# A nanobody against an SSI family serine proteinase inhibitor

The target was a serine proteinase inhibitor of the SSI family from Actinophytocola sp., possibly a single domain of the full protein.

Target sequence: MPQLINLILGILLCTAPTPAPQPPAPHTALVLNLRDATEPNRPLLDTVTLRCDPPGGTHPDAAWACAKLREVNGDLARLRPLGGPCTFIYQPVIVEVHGTWRGHPVQFLATYENRCVARDRSAGVFRFAEHS

The binder was a nanobody of 119 residues. Both chains are numbered sequentially, so the positions do not follow an antibody numbering scheme.

Starting nanobody: QVQLQESGGGLVQSGGSLRLSCAASRNISSLYSVGWYRQAPGNQRELVASITNDGGTHYVDSVKGRFTISRDIAENTVYLQMNSLNPEDTAVYYCKGDEYVNLKFYDYWGKGTQVTVSS

The predicted pose of the binder on its target:
């Protein structure tokens, strides 16, 4: 075989590396609890789950929530208010969040004047399932 | 109830522009927010851009600098200006409005408008 052919095959370019098996992607799995802050025992009003990459869980708008969490890299305290209209009716709620954001632990607790304010101040992340 | 009707979709060449409109059946200033979402075949629906009642805007990273959401309160319409389109923007685009009434959140969806970007 001519040396030229071997040169061409030798330059067959460092073959693109065969991809190694990808490590498990860091996951996002959050549980959001809504509690009634008007009662001393803080009864649970609702709970939703949120997954991202891809968006999922029981959250009413996981696509929105995941986009907003990505903007703040999962730091719930950095979520910015949406500035939308809320009533001033005082029905305080507690939002509890726990789980993981891209493999990192998340713990968050806050009280809000009502569910609308909770949604607003969380950039829409603290939304819960609604039934008629 | 709020009815939303999208328009302005169509076929456009890569690098081109389109403007989508979302006409609402009643005063958009009573809505908490309006968002544009898109869904390509085989994919999950994703947020593209949103505008809140106070005029604040939000964009996902893949469209920042190319897309602009705006509203015209007098016309009861929210717009999505889409510039520098590429084939990966091909999808059905949906308008969603939401509000808080009687201590509940309500979501209203349009029927969608197709955007197709050819190379």
């Amino acid at each position: 075989m001519p040396q030229l052919i071997n040169l061409i095959l030798g330059i067959l370019l460092c073959t693109a590396p065969t991809p190694a098996p990808q490590p498990p992607a860091p996951h996002t799995a959050l549980v959001l609890n809504l509690r009634d802050a008007t009662e001393p025992n803080r009864p649970l009003l609702d709970t939703v789950t949120l997954r991202c990459d891809p968006p999922g869980g029981t959250h009413p708008d996981a696509a929105w929530a995941c986009a907003k969490l990505r903007e703040v890299n999962g730091d719930l305290a950095r979520l910015r208010p949406l500035g939308g209209p809320c009533t001033f009716i005082y029905q305080p709620v507690i939002v509890e969040v726990h789980g993981t954001w891209r493999g990192h632990p998340v713990q968050f607790l806050a009280t809000y004047e009502n569910r609308c304010v909770a949604r607003d101040r969380s950039a829409g992340v603290f939304r819960f399932a609604e039934h008629s | 109830q709020v009815q939303l009707q999208e328009s302005g979709g169509g076929l456009v060449q890569s690098g081109g522009s389109l403007r989508l409109s979302c006409a609402a059946s009643r005063n958009i200033s009573s809505l908490y927010s309006v968002g544009w979402y898109r869904q390509a075949p085989g994919n999950q629906r994703e947020l593209v851009a949103s505008i809140t009642n106070d005029g604040g805007t939000h964009y996902v990273d893949s469209v920042k600098g190319r897309f602009t959401i705006s509203r015209d309160i007098a016309e009861n319409t929210v717009y999505l200006q889409m510039n520098s389109l590429n084939p990966e923007d091909t999808a059905v685009y949906y308008c969603k409005g939401d509000e808080y009434v009687n201590l509940k959140f309500y979501d209203y969806w349009g029927k969608g408008t197709q955007v197709t970007v050819s190379s």

The site on the target combined helices and loops. One helical stretch presented W64, K68 and E71, with D61 just before it, and another presented R115, C116, R119 and D120. Loops supplied the largely nonpolar run from L82 to I89, along with R127 and E130. All structures and binding effects described here were predicted by computation, and none was measured in a laboratory.

In the starting design, the binder's Y32 in CDR1 lay against the target's L82, G84, P85, C116, R119 and D120. Framework and CDR2 residues covered the target's D61, W64, K68 and L82. In CDR3, the binder's K96, D98 and D107 formed salt bridges with the target's D61, R119 and R127, respectively. Each trial changed the best design so far and was compared with it.

## Trial 1: T52→L/L103→F/Y106→H

Together, T52→L in CDR2 and L103→F and Y106→H in CDR3 weakened the modelled interaction. The binder's T52 had packed against the target's L82 and hydrogen-bonded to its backbone, L103 had rested on the target's I89, and Y106 had no consistent partner. The variant could not be placed reliably. Leucine lacks threonine's hydroxyl and phenylalanine needs more room than leucine, but no single change could be blamed. The starting design was kept.

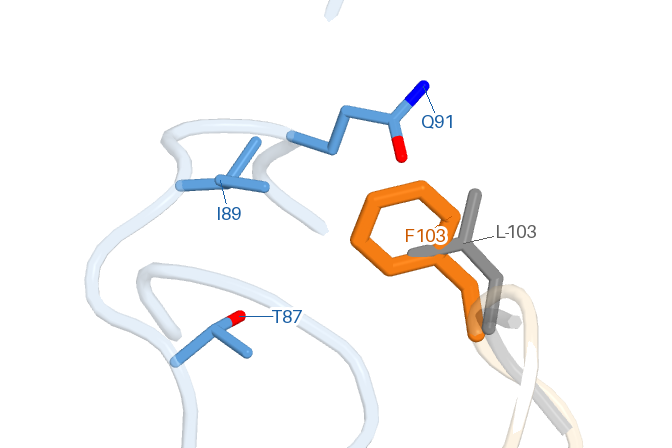
L103→F near the target's T87, I89 and Q91, with the old side chain in gray, the new one in orange and target residues in blue. Dashes in these pictures mark polar contacts in a single prediction; only those that persist from model to model count as bonds in the text.

## Trial 2: L31→N

L31→N in CDR1 was predicted to stabilize the complex. Neither side chain touched the target consistently, and the differences appeared elsewhere. The binder's S33 gained packing on the target's W64, S50 gained a hydrogen bond to the target's K68, and H58 switched its hydrogen bond from K68 to the target's E71. Meanwhile, the binder's N53 and Y100 lost contact with the target's P85 and T87, respectively. The effect seemed indirect, perhaps a shift in how the loop sat. N31 was carried forward.

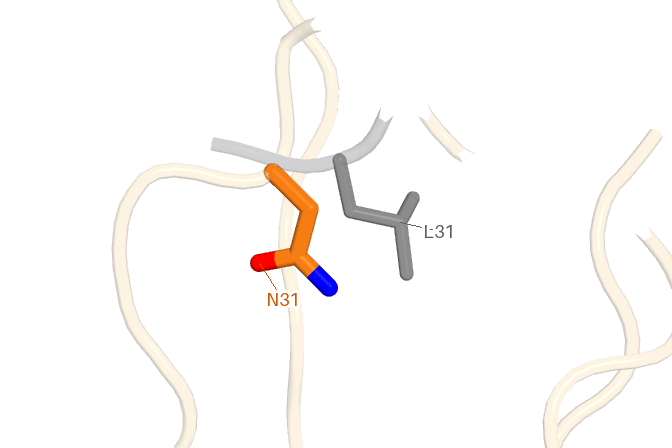
L31→N, with no target residue close enough to be drawn.

## Trial 3: H58→E

With H58→E in CDR2, the modelled interaction became much weaker. The binder's histidine had packed against the target's E71 and hydrogen-bonded to it, whereas the variant had no dependable binding geometry. Glutamate might have paired with the target's nearby K68, but it would also have brought a negative charge up to E71. That repulsion was a plausible cause, and H58 stayed.

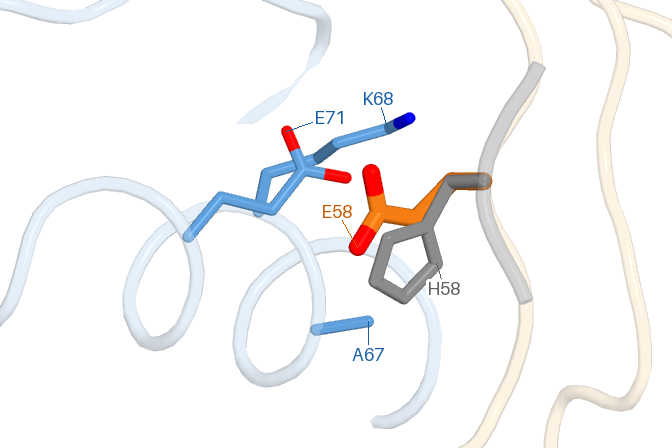
H58→E laid onto the earlier design's pose, beside the target's A67, K68 and E71.

## Trial 4: Y32→M/V34→Y

The CDR1 pair Y32→M/V34→Y strengthened the modelled interaction. The binder's Y32 had packed on the target's L82, G84, P85 and C116 and hydrogen-bonded to the P85 backbone. Methionine kept L82, G84 and C116, gave up P85 and reached the target's D120. At binder position 34, valine and tyrosine alike only grazed the target's W64.

A flexible, nonpolar methionine may have fitted this surface better than a rigid ring, although the tyrosine at 34 could also have contributed by reshaping the binder. Both changes entered the best design so far.

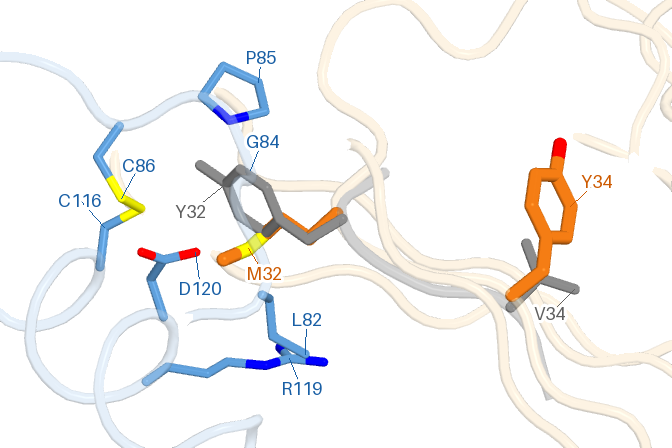
Y32→M/V34→Y with the target's L82, G84, P85, C86, C116, R119 and D120.

## Trial 5: H58→E

Made on the design carrying M32 and Y34, H58→E was predicted to destabilize the complex severely. Here the binder's H58 had packed on the target's E71 without a steady hydrogen bond, yet glutamate again left the placement uncertain. This suggested that the problem went beyond a lost hydrogen bond, as charge repulsion would. The change was dropped.

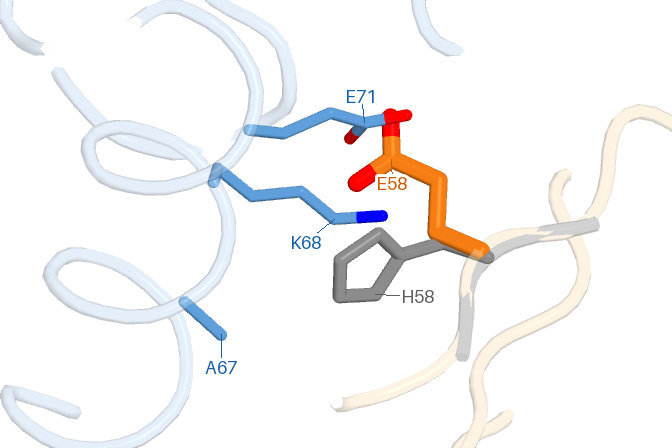
H58→E superimposed on the earlier design's pose, with the target's A67, K68 and E71.

## Trial 6: Y34→V/H58→E

Combining Y34→V with H58→E made the modelled interaction far weaker. The binder's Y34 had only brushed the target's W64, while H58 had lain against the target's E71, and no reliable arrangement emerged for the variant. Restoring valine therefore did not rescue the glutamate. Since H58→E was damaging enough alone, the trial said little about position 34, and neither change was kept.

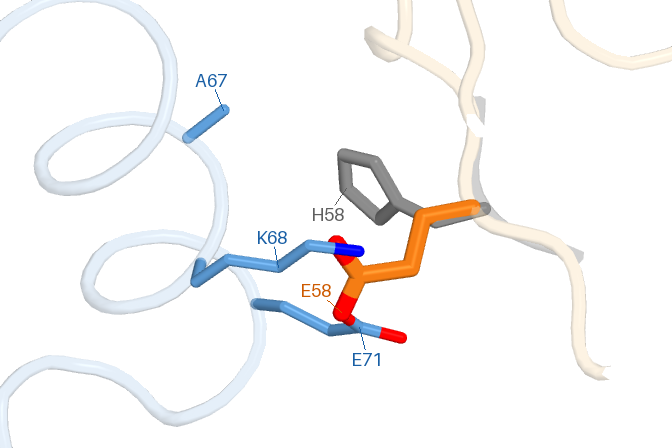
The H58→E change of this pair, placed on the earlier design's pose near the target's A67, K68 and E71.

## Trial 7: H58→D

A large predicted destabilization followed H58→D. The binder's histidine had rested on the target's E71, and with aspartate the model could not settle on a complex. Aspartate carries glutamate's charge on a shorter side chain, so shortening the acid was evidently no remedy. H58 remained.

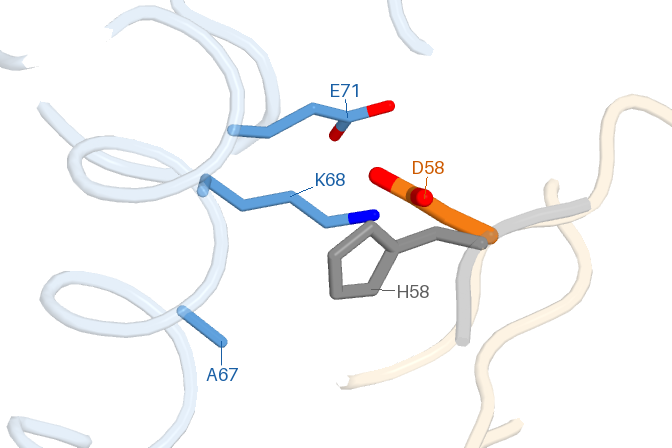
H58→D laid onto the earlier design's pose, next to the target's A67, K68 and E71.

## Trial 8: N31→L

Returning to leucine with N31→L greatly weakened the modelled interaction. The binder's asparagine had lightly touched the target's G84 and P85, and leucine only skimmed P85. Farther away, the binder's Y37, L47 and F105 lost their packing on the target's A63, A67 and C116, respectively. As in trial 2, position 31 seemed to act on the overall seating of the nanobody, since its own contacts were too faint to explain the result. N31 was retained.

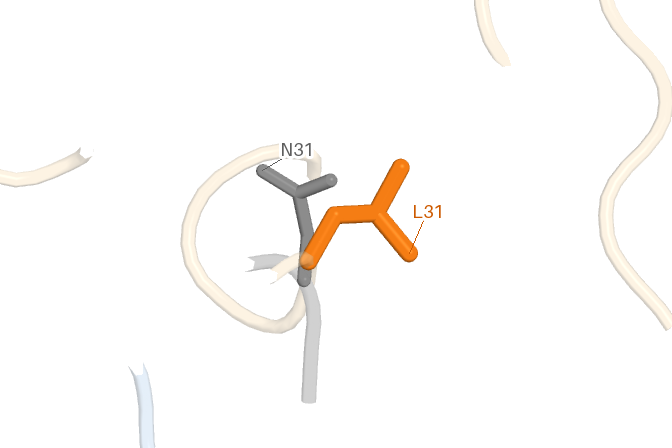
N31→L, with no target residue near enough to be shown.

## Trial 9: M32→D/D98→L/D107→L

M32→D in CDR1, with D98→L and D107→L in CDR3, was predicted to destabilize the complex strongly. The binder's M32 had packed on the target's L82, G84, C116 and D120, while D98 and D107 had formed salt bridges with the target's R119 and R127. The variant had no trustworthy pose. It put an acid on a mostly nonpolar patch beside the target's D120 and took the counter-charges away from the arginines. Any of these could have been costly, and all were discarded.

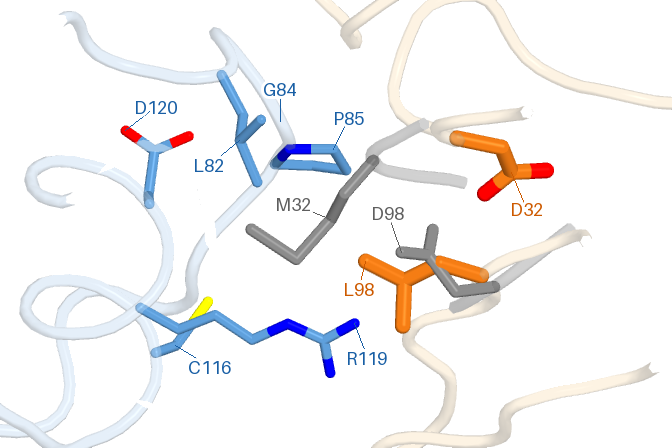
M32→D and D98→L on the earlier design's pose, with the target's L82, G84, P85, C116, R119 and D120.

## Trial 10: N31→L/H58→S/V101→R

The modelled interaction grew stronger with N31→L/H58→S/V101→R. Where the binder's H58 had packed on the target's E71, serine hydrogen-bonded to both K68 and E71. L31 hardly touched the target's P85, and neither valine nor arginine at CDR3 position 101 made steady contact. The binder's N53 and L103 gained packing on the target's G83 and I89. Its Y37 and L47 lost the target's A63 and A67, and T52 lost its hydrogen bond to the target's L82 backbone.

A hydroxyl can accept a hydrogen bond from lysine and donate one to glutamate, which made serine an attractive explanation. Because N31→L alone had been harmful, the gain probably depended on S58, R101 or both, but neither was tested alone. All three changes were carried forward.

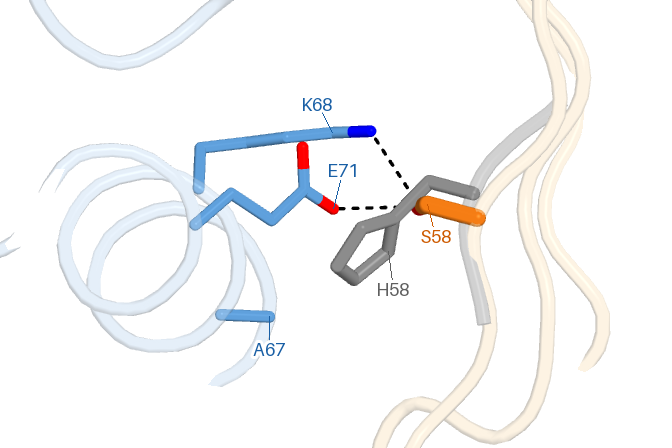
H58→S beside the target's A67, K68 and E71.

## Trial 11: S33→R/S50→G

S33→R in CDR1 with S50→G in CDR2 left the modelled interaction much weaker. The binder's S33 had packed on the target's W64. Arginine kept that contact, reached the target's L82 and formed a salt bridge with D61, but it also came close to the target's positive R119 and R127. The binder's S50 had packed on W64 and hydrogen-bonded to K68, whereas glycine scarcely touched W64. Elsewhere, the binder's L47 gained the target's A63 and L103 lost I89.

Repulsion, crowding or the loss of the serine's contacts may have outweighed the new salt bridge. Both serines stayed.

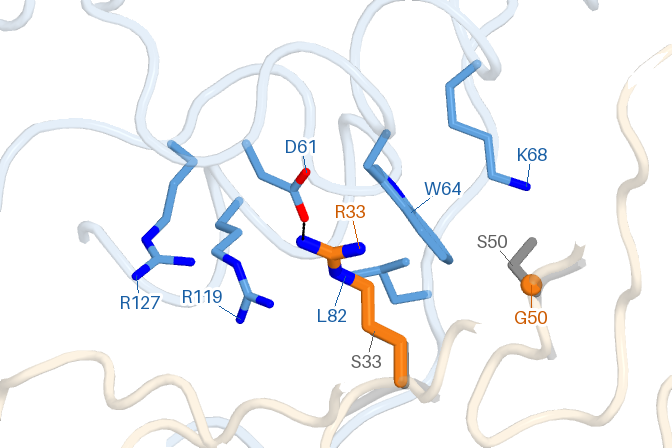
S33→R/S50→G among the target's D61, W64, K68, L82, R119 and R127.

## Trial 12: L103→M

L103→M left the predicted stability essentially unchanged. Methionine packed on the target's I89 as the binder's leucine had, suggesting that this spot accepted either nonpolar side chain of similar size. With no clear gain, L103 was kept.

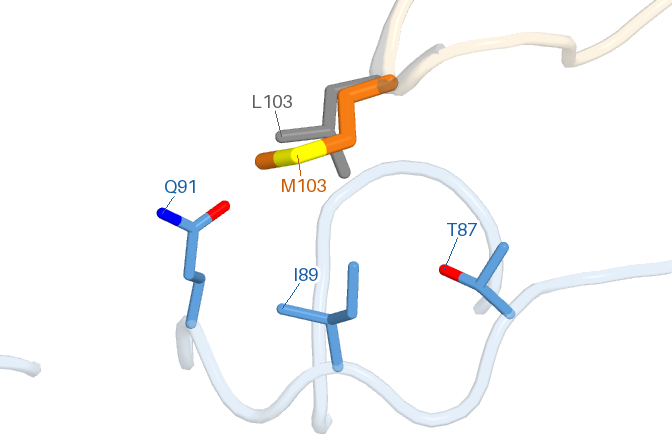
L103→M near the target's T87, I89 and Q91.

## Trial 13: S58→K

S58→K was predicted to destabilize the complex by a wide margin. The binder's serine had bridged the target's K68 and E71, and the lysine variant could not be positioned with confidence. Lysine could complement E71, but it would face a like charge in K68. Taken with the glutamate and aspartate results, this suggested that either charge met a repelling neighbour here. S58 stayed.

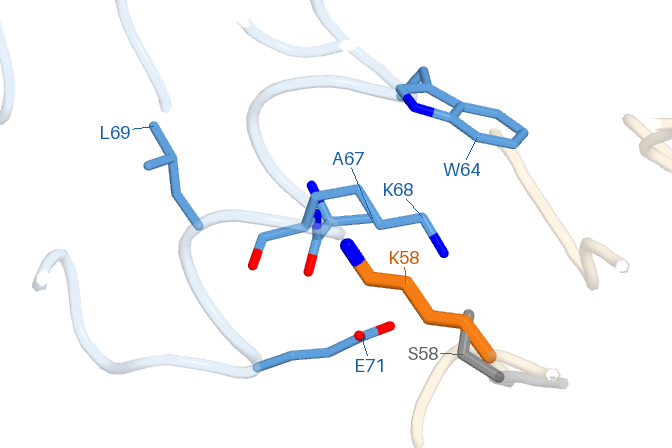
S58→K laid onto the earlier design's pose, with the target's W64, A67, K68, L69 and E71.

## Trial 14: K96→D/D107→Q

The modelled interaction weakened sharply under K96→D/D107→Q in CDR3. The binder's K96 had paired with the target's D61, despite lying near the target's R127, and D107 had paired with R127. The variant found no convincing placement. Aspartate at 96 would have faced another acid, and neutral glutamine at 107 could not form a salt bridge. Their separate costs were unresolved, and neither was adopted.

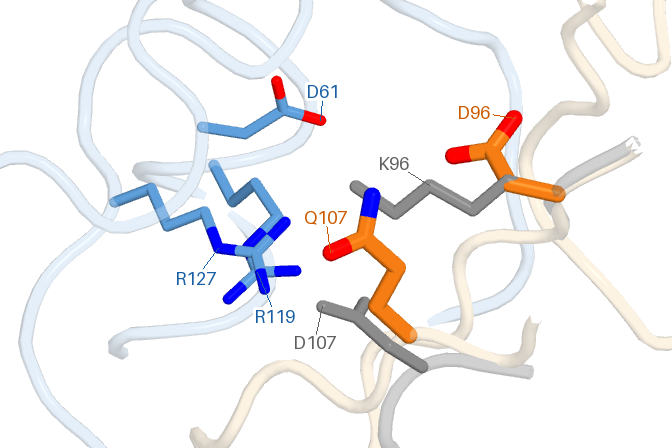
K96→D/D107→Q on the earlier design's pose, with the target's D61, R119 and R127.

## Trial 15: M32→Y/S58→H

Restoring two original residues through M32→Y/S58→H gave a far weaker modelled interaction. The binder's M32 had packed on the target's L82, G84, C116 and D120, and S58 had bonded to K68 and E71. The variant adopted a different pose, in which Y32 hydrogen-bonded to the target's R42 and packed on I94 and L109, while H58 lay on the target's Y90.

The result supported M32 and S58 as a pair without separating them. The starting design had held Y32 and H58 at the original site, so their effect apparently depended on the surrounding Y34 or R101. The best design so far was unchanged.

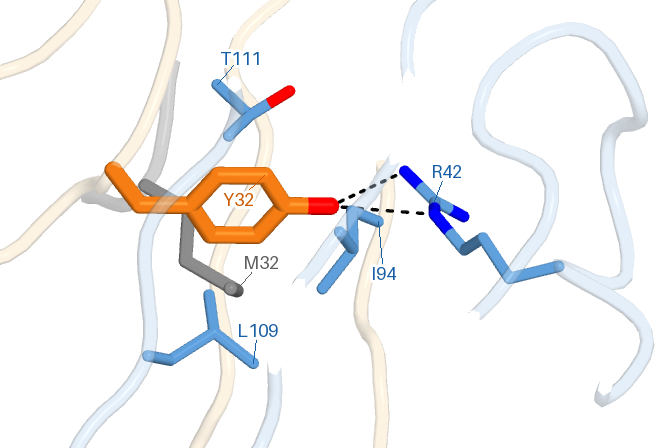
M32→Y, with the old binder laid onto the new pose near the target's R42, I94, L109 and T111.

## Trial 16: K96→Q

On its own, K96→Q was predicted to destabilize the complex greatly. The binder's lysine had formed a salt bridge with the target's D61, and without it no pose was well supported. Glutamine removed the like charge near the target's R127, but apparently any relief was small beside the loss of the D61 pairing. This reading also fitted trial 14, and K96 was retained.

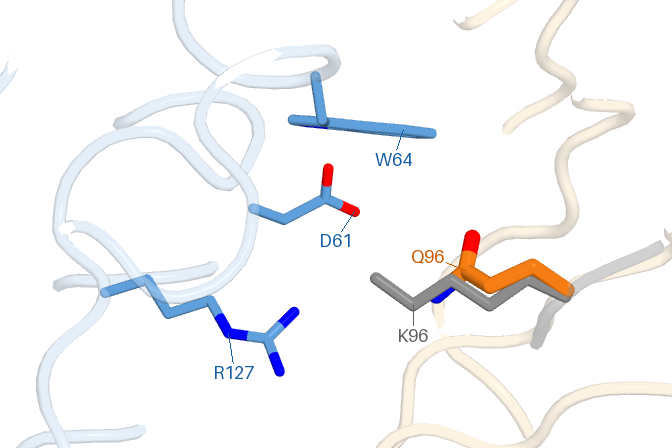
K96→Q placed on the earlier design's pose, beside the target's D61, W64 and R127.

## Trial 17: S33→E

With S33→E, the modelled interaction got weaker. Glutamate preserved the binder's packing on the target's W64, added L82 and formed a salt bridge with the target's R119, while the binder's N53 lost the target's G83. These contacts did not readily explain the decline. Burying a long, charged side chain may have cost more than its salt bridge returned, which could also have applied to arginine in trial 11. S33 was kept.

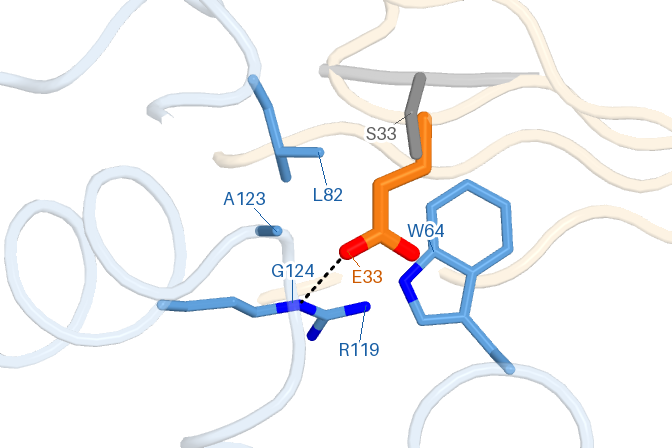
S33→E with the target's W64, L82, R119, A123 and G124.

## Trial 18: G35→R/S58→D/Y100→F

The combination G35→R/S58→D/Y100→F was predicted to destabilize the complex heavily. The binder's G35 in CDR1 had been in marginal contact with the target's W64, S58 had bonded to K68 and E71, and Y100 in CDR3 had packed on the target's T87 and C116. The variant's placement was uncertain. Aspartate at 58 had already fared badly, and arginine may have crowded the space near W64. Little could be concluded about removing the tyrosine's hydroxyl, and none of the changes was kept.

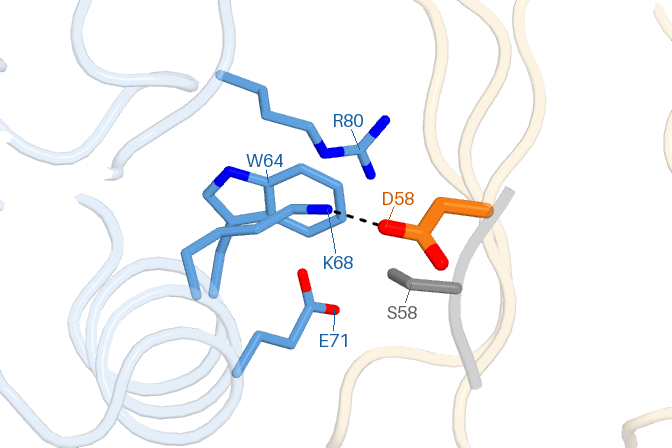
S58→D near the target's W64, K68, E71 and R80.

## The final design

The best design overall came from trial 10. It differed from the start by Y32→M/V34→Y/H58→S/V101→R, position 31 having returned to leucine. Its modelled interaction was far stronger than the starting design's, and its interface was predicted with confidence.

Final nanobody: QVQLQESGGGLVQSGGSLRLSCAASRNISSLMSYGWYRQAPGNQRELVASITNDGGTSYVDSVKGRFTISRDIAENTVYLQMNSLNPEDTAVYYCKGDEYRNLKFYDYWGKGTQVTVSS

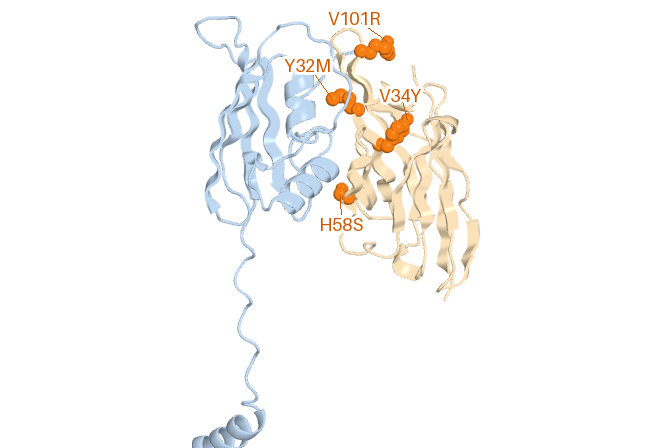
The whole final complex, with the target in pale blue, the binder in pale orange and side chains that differ from the start as orange spheres.

## What the predictions favored for this target

The predictions favored a positive side chain at binder position 96, opposite the target's D61, where even neutral glutamine was very costly. The best design also kept the acids D98 and D107 against the target's R119 and R127, though neither was changed alone. Between the target's K68 and E71, binder position 58 suited an uncharged hydrogen-bonding residue, with serine in the best design and histidine workable earlier.

Nonpolar packing carried much of the rest. Methionine at binder position 32, introduced together with Y34, covered the target's L82, G84 and C116. Leucine or methionine at 103 served the target's I89, while the binder's Y100 and F105 lay on the surface around C116. The target's W64 was met by the binder's L47 and the small serines at 33 and 50, with S50 also bonding to the target's K68.

The predictions argued against either charge at binder position 58, long charged side chains at 33 and loss of the positive charge at 96. A new salt bridge did not guarantee a predicted gain, and a position with almost no contact, such as 31, could still matter greatly, so each change had to be judged within the whole design.